Interviewer: How does a nanobody grip a site that mixes acidic, polar loops, which are comfortable in water, with greasy aromatic side chains? Our target is a VOC domain-containing protein from the Terrabacteria group.

Target: MARVTGIGGVFLRSRDPVRLAAWYRDNLGVPMSEKGTVTFHWLDTATNEYPGTTTMALFAQDTQYIGEPHQRTMLNLRVDDLASLMAKLKARGVEVLPDTEDSEFGMFGWCVDPEGNRIELWEPAEGM

Starting nanobody: QVQLQESGGGLVQPGGSLRLSCAASGFTERDYAMSWVRQAPGEGREWVSSIRIKSGKTYYDDSVKGRFTIARDNVKNTLYLLMDSLKSDDTAVYYCTTHVRLPGPGREEPVWGQGTQVTVSS

Predicted structure:
């Protein structure tokens, strides 16, 4: 059964991503790049393996990636079977964006929730 | 590969008008925004205006609303900023910008033109 399996990313719109990234580095110890991106690798202490990642990223005020300018956040939700989930969402009348991507990072699609929030859906490539 | 080149800047008196142009090429994305961003001496970059290409929807910073108009000529792939009622605090280098998607979660990269100088002085 196709479903969400975790949080793959948290994306924030920022008036000044460079300054905000510095705030996160200086005050919370988040190892953000100058552009305001960091990838957290999660350790499974039972197996001593890294089963996945979550990306935190800051985006400029004029980004189109997160949706409309008033929308300040977007979640990336990890999914186990993107094609099946997208088909189910379309069948249920959910707004699904026509764009998809397939790369070395896996497959990506986008949908919109009932409150207008864009969501990035990600079927990660193995080891991501 | 997206490429952007601005033109149309110059010296103008307060109350005057200018039209900036941005020649754009290399887009493969289906829906994206193009923007004007400006930078005055000694200051950070300030967003001015954006347009979404598919819908034509436009957005303006409050400081320029009613005075500036963003428009695009889809045939020529040219972005314009029509600036009216110019004030001395509009003096800045004006950049045409967009963002391109990179592979991976939450990844995009800005693309900037070289900038064009607008100087408003009495």
């Amino acid at each position: 059964m196709a479903r969400v399996t975790g949080i793959g990313g948290v994306f924030l719109r920022s008036r000044d991503p460079v300054r905000l990234a510095a705030w996160y580095r200086d005050n919370l110890g988040v190892p953000m790049s100058e552009k305001g991106t960091v990838t957290f690798h999660w350790l499974d202490t039972a197996t001593n393996e890294y089963p996945g990642t979550t990306t935190m990223a800051l985006f400029a005020q004029d980004t189109q990636y997160i949706g409309e300018p008033h929308q300040r956040t977007m979640l990336n939700l990890r999914v186990d079977d993107l094609a099946s989930l997208m088909a189910k969402l379309k069948a249920r009348g959910v707004e699904v964006l026509p764009d998809t991507e397939d790369s070395e990072f896996g497959m990506f699609g986008w949908c919109v929730d009932p409150e207008g929030n864009r969501i990035e859906l990600w079927e990660p490539a193995e080891g991501m | 590969q997206v490429q952007l080149q601005e033109s149309g800047g110059g010296l103008v008196q307060p109350g005057g008008s200018l039209r900036l142009s941005c020649a754009a090429s290399g887009f493969t994305e289906r829906d994206y925004a193009m923007s004007w961003v400006r930078q005055a001496p000694g200051e950070g970059r300030e967003w001015v205006s954006s347009i979404r290409i598919k819908s034509g929807k436009t957005y303006y910073d409050d400081s320029v609303k009613g005075r500036f108009t963003i428009a695009r000529d889809n045939v020529k792939n040219t972005l314009y900023l029509l600036m009216d009622s110019l004030k001395s605090d509009d003096t800045a280098v004006y950049y045409c910008t967009t963002h391109v998607r990179l592979p991976g979660p939450g990844r995009e990269e800005p693309v900037w033109g070289q900038g064009t100088q607008v100087t408003v002085s009495s």

Designer: It has to replace the hydrogen bonds of any water it displaces while fitting the nonpolar surfaces. All structures and outcomes here are computed, with no experimental test. Numbering runs sequentially along each chain, without an antibody scheme.

Interviewer: What does the first trial, Arg52Tyr/His99Tyr, do for the binder?

Designer: The predicted effect is large and positive. In CDR2, Arg52 sits near the target's similarly charged Arg118, whereas Tyr52 hydrogen-bonds to the backbone of target Thr63 and lies against Gln64, Glu68 and Pro69. In CDR3, Tyr99 keeps histidine's contact with target Asp62, adds a hydrogen bond to it and reaches Ala60. Either edit may contribute, and both carry forward in the incumbent, our best design so far.

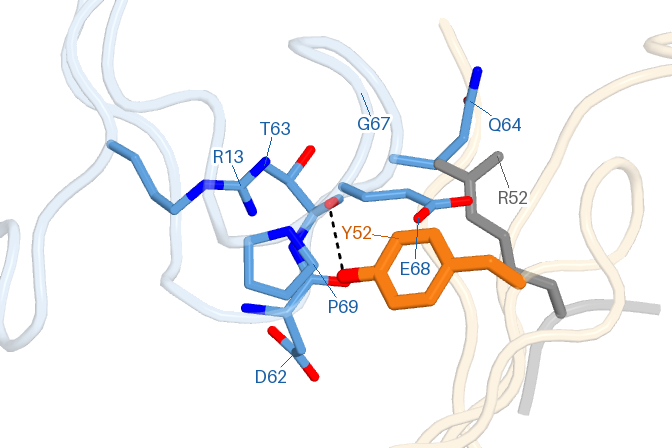
Arg52Tyr beside target Thr63, Gln64, Glu68 and Pro69, with the old side chain gray, the new one orange and target residues blue. Only one of the repeated predictions is pictured each time, with dashes for its possible hydrogen bonds; the text follows the consensus of the predictions, so the two can differ.

Interviewer: What about Tyr52Asn/Arg107Val?

Designer: It ranks far lower than the incumbent. Asn52 hydrogen-bonds to target Gln64 but lacks the ring's packing. CDR3's Arg107 only grazes target Tyr65 and Phe105, and valine finds no lasting partner. The missing ring is a plausible cause, though the edits are not separated.

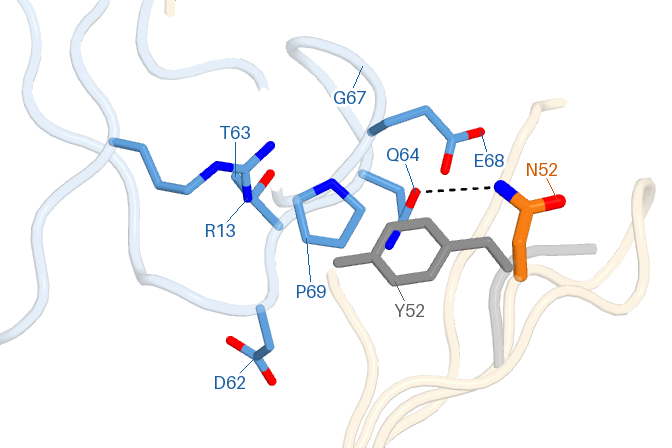
Tyr52Asn near target Thr63, Gln64, Glu68 and Pro69.

Interviewer: And Glu29Phe?

Designer: That ranks higher and becomes the incumbent. Glu29, in CDR1, just brushes target Asp99, while phenylalanine rests against both Asp99 and Trp110. Replacing an acid near another acid with a nonpolar ring probably outweighs the hydrogen bonds lost by binder Tyr59 and Tyr99.

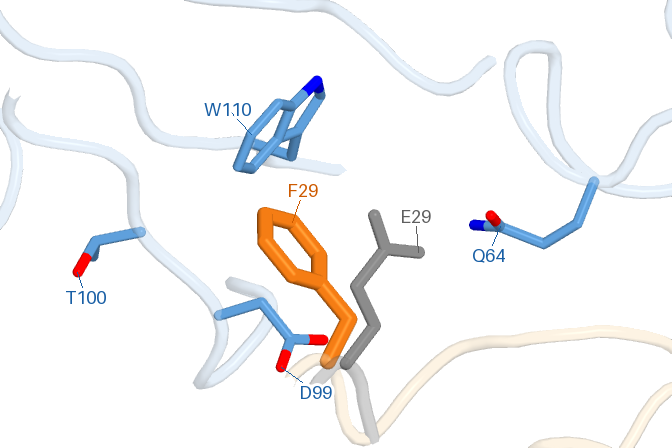
Glu29Phe beside target Asp99 and Trp110.

Interviewer: How does Asp31Thr/Glu108Leu fare?

Designer: Its predicted effect is strongly negative. CDR1's Asp31 forms a salt bridge with target Arg118 and hydrogen bonds with Gln64 and Asp99; threonine keeps none of them. In CDR3, Leu108 still meets target Phe59 and Tyr65 but cannot make glutamate's hydrogen bond to Thr63. The binder shifts and its Phe29 loses contact, suggesting that one or both acids help position it.

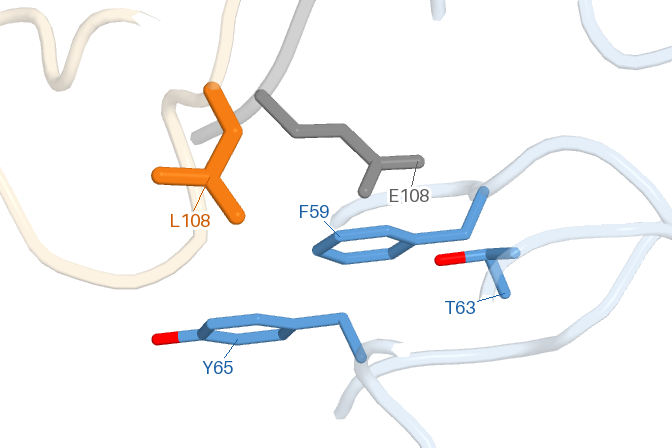
Glu108Leu among target Phe59, Thr63 and Tyr65.

Interviewer: What happens with Tyr52Asp/Pro103Tyr?

Designer: The pair ranks much lower, with no reliable bound structure to inspect. Aspartate would replace the ring with a negative charge near target Glu68, and tyrosine would replace a rigid CDR3 proline that leans on target Phe105. Either could be harmful.

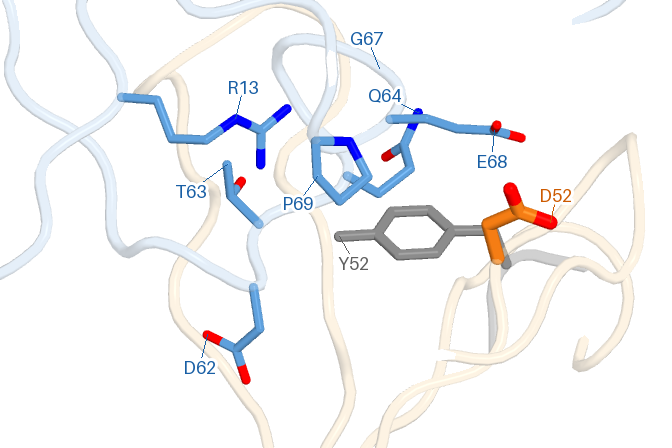
Tyr52Asp, overlaid on the incumbent's pose, near target Gln64, Glu68 and Pro69.

Interviewer: And Arg101Ser?

Designer: A large negative effect is predicted. CDR3's Arg101 forms salt bridges with target Glu101 and Glu120, hydrogen-bonds to Tyr65 and lies against Tyr65 and Trp110. The variant's placement is uncertain, but a short, neutral serine presumably cannot serve this acidic, aromatic patch.

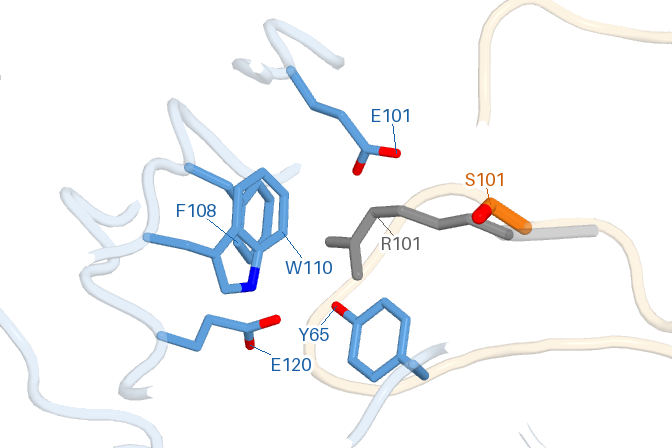
Arg101Ser among target Tyr65, Glu101, Trp110 and Glu120.

Interviewer: Where does Tyr52Thr rank?

Designer: Far lower, and without a dependable pose. This single edit shows that the binder's Tyr52 matters in its own right. Threonine also has a hydroxyl, but probably lacks the reach to bond to target Thr63 and the breadth to cover that loop.

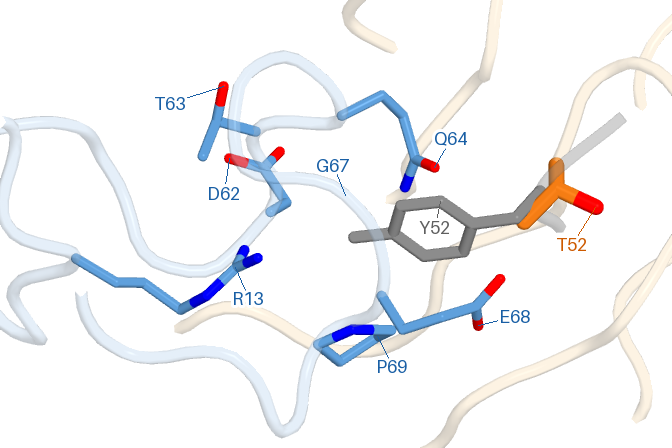
Tyr52Thr beside target Thr63, Gln64, Glu68 and Pro69.

Interviewer: What of Tyr52Leu/Arg101Tyr?

Designer: The predicted effect is sharply negative, and the binding geometry is unresolved. Leucine cannot supply Tyr52's hydrogen bond, nor tyrosine Arg101's salt bridges. Bulk alone seems insufficient at one position or both.

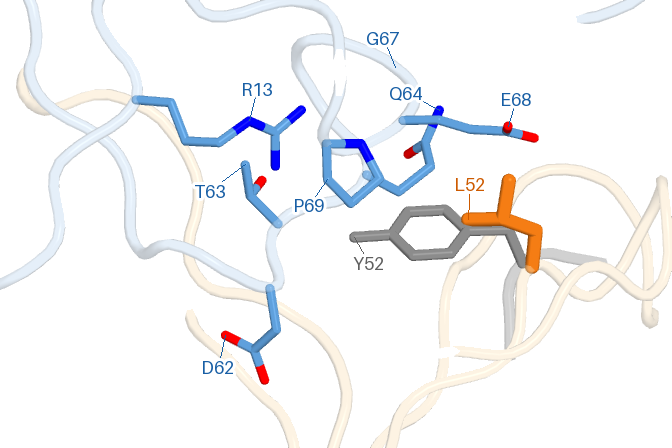
Tyr52Leu, overlaid on the incumbent's pose, near target Thr63, Gln64 and Pro69.

Interviewer: How about Tyr99Glu/Gly106Pro?

Designer: This trial ranks far lower and yields no trustworthy complex. Glutamate would put an acid beside target Asp62. CDR3's Gly106 hydrogen-bonds through its backbone to target Tyr65, an arrangement that proline's constrained backbone might disturb.

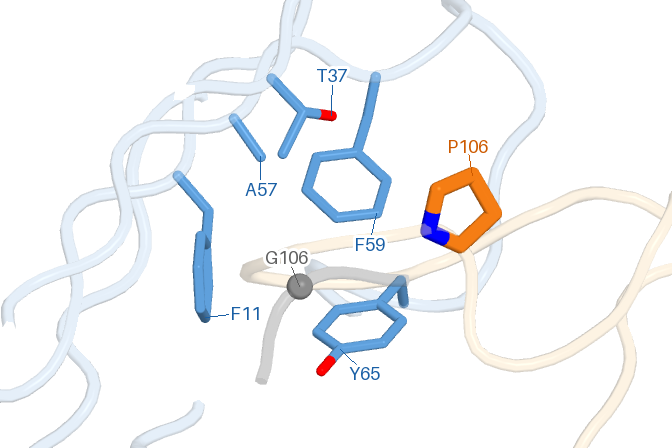
Gly106Pro, overlaid on the incumbent's pose, near target Phe11, Phe59 and Tyr65.

Interviewer: What does Ser55Arg do?

Designer: It has a strongly negative predicted effect. Ser55 in CDR2 hydrogen-bonds to target Glu68, yet arginine makes no stable contact despite its complementary charge. Binder Ala33 and Tyr99 gain contacts while Phe29 and Arg30 lose packing, so the longer side chain may unsettle the wider fit.

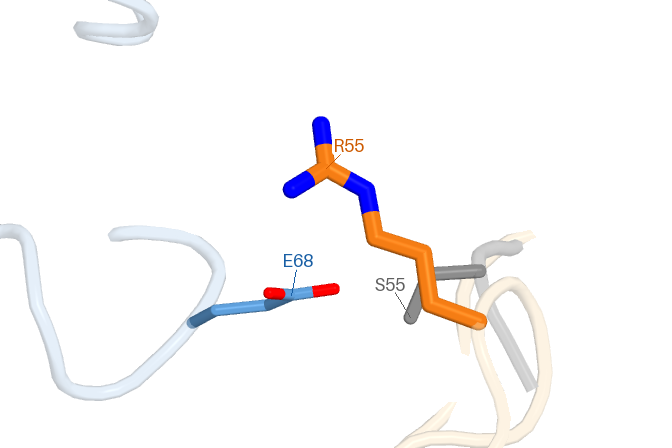
Ser55Arg beside target Glu68.

Interviewer: And Pro105Trp?

Designer: It ranks much lower. Pro105 in CDR3 nestles among target Thr55, Phe105, Phe108 and Trp122. Tryptophan may be too large for that space or may reshape the loop, but the variant cannot be placed well enough to tell.

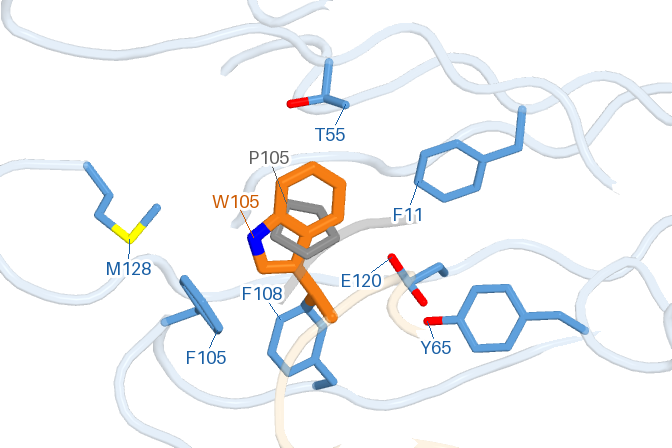
Pro105Trp among target Thr55, Phe105 and Phe108.

Interviewer: What comes of Gly104Tyr?

Designer: The predicted effect is large and negative. Gly104 in CDR3 makes a backbone hydrogen bond to target Glu101. With no credible pose for the variant, I can only infer that the loop needs glycine's small size or conformational freedom.

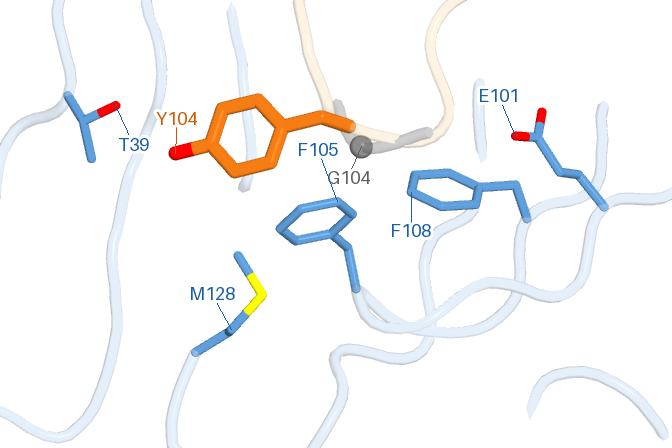
Gly104Tyr near target Glu101, Phe105 and Phe108.

Interviewer: How does Arg30Ile/Ala33His compare?

Designer: It ranks far lower. In CDR1, Ile30 touches target Pro98 and Asp99 but lacks Arg30's backbone hydrogen bond to Asp99. His33 bonds to the backbone of target Asp62 and meets Thr63 and Gln64, where alanine makes little contact. However, binder Asp31, Ser35 and Tyr52 each lose a hydrogen bond, so the new contacts seem to displace more valuable ones.

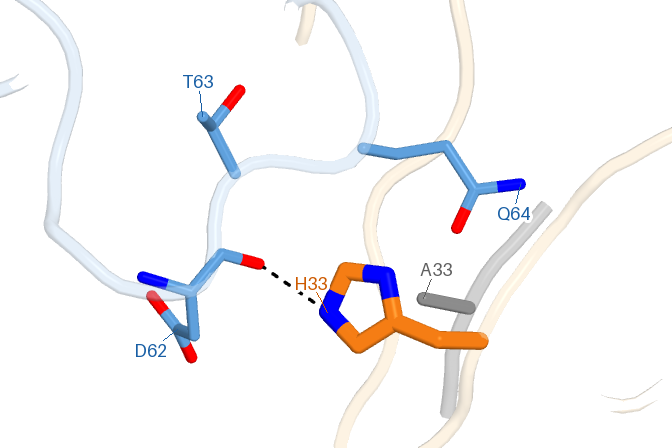
Ala33His beside target Asp62, Thr63 and Gln64.

Interviewer: And Ala33Ser?

Designer: The predicted effect is negative. Ser33 gains a backbone hydrogen bond to target Gln64 and binder Tyr99 adds contacts, but binder Phe29 loses its packing and Arg30 its bond to target Asp99. Even a little added bulk here may reposition CDR1.

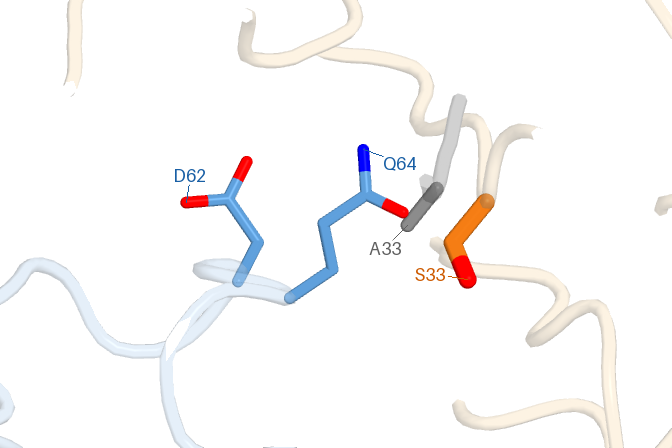
Ala33Ser beside target Asp62 and Gln64.

Interviewer: What about Arg30Lys/Asp31Glu?

Designer: That ranks lower. Both charges are preserved, yet Lys30 loses arginine's contacts with target Pro98 and Asp99. Glu31 gives up aspartate's hydrogen bonds and salt bridge and sits near the target's negative Asp99. Geometry appears to matter as well as charge.

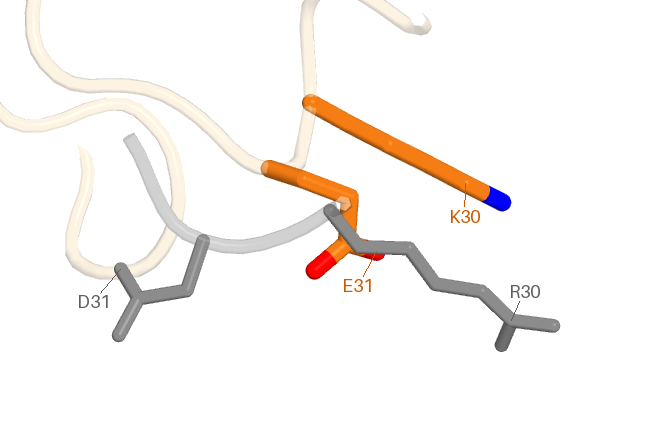
Arg30Lys/Asp31Glu, with the incumbent overlaid on the new pose and no target residue near enough to draw.

Interviewer: Which design is best overall?

Designer: Glu29Phe/Arg52Tyr/His99Tyr, which ranks far higher than the start and has a confidently predicted interface.

Its sequence: QVQLQESGGGLVQPGGSLRLSCAASGFTFRDYAMSWVRQAPGEGREWVSSIYIKSGKTYYDDSVKGRFTIARDNVKNTLYLLMDSLKSDDTAVYYCTTYVRLPGPGREEPVWGQGTQVTVSS

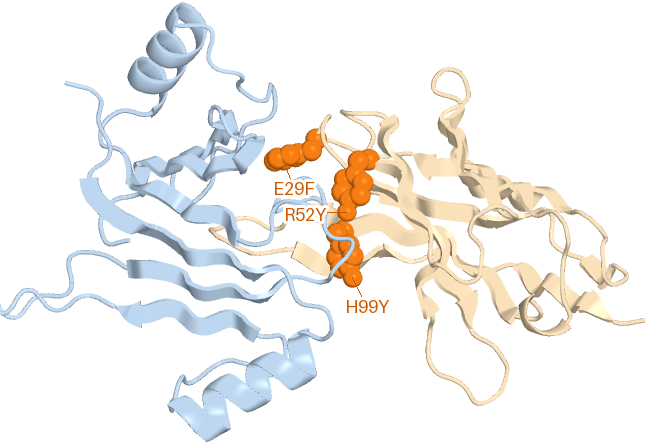
The whole complex, with the target pale blue, the binder pale orange and the Glu29Phe/Arg52Tyr/His99Tyr side chains as orange spheres.

Interviewer: So what does this target want from a binder?

Designer: The predictions favor rings against its loops: binder Tyr52 along target Thr63 to Pro69, and binder Phe29 against target Asp99 and Trp110. Binder Tyr99 fits beside target Asp62, though its contribution is never isolated. They also favor precisely placed polar groups: binder Arg101 by target Glu101 and Glu120, a small hydrogen-bonding Ser55 by target Glu68, and, on evidence from paired edits, binder Asp31 and Glu108 facing target Arg118 and Thr63 respectively.

They favor keeping binder Ala33, Gly104 and Pro105 compact. They disfavor bulk at those positions, arginine at 55, and new contacts that come at the cost of CDR1's existing fit.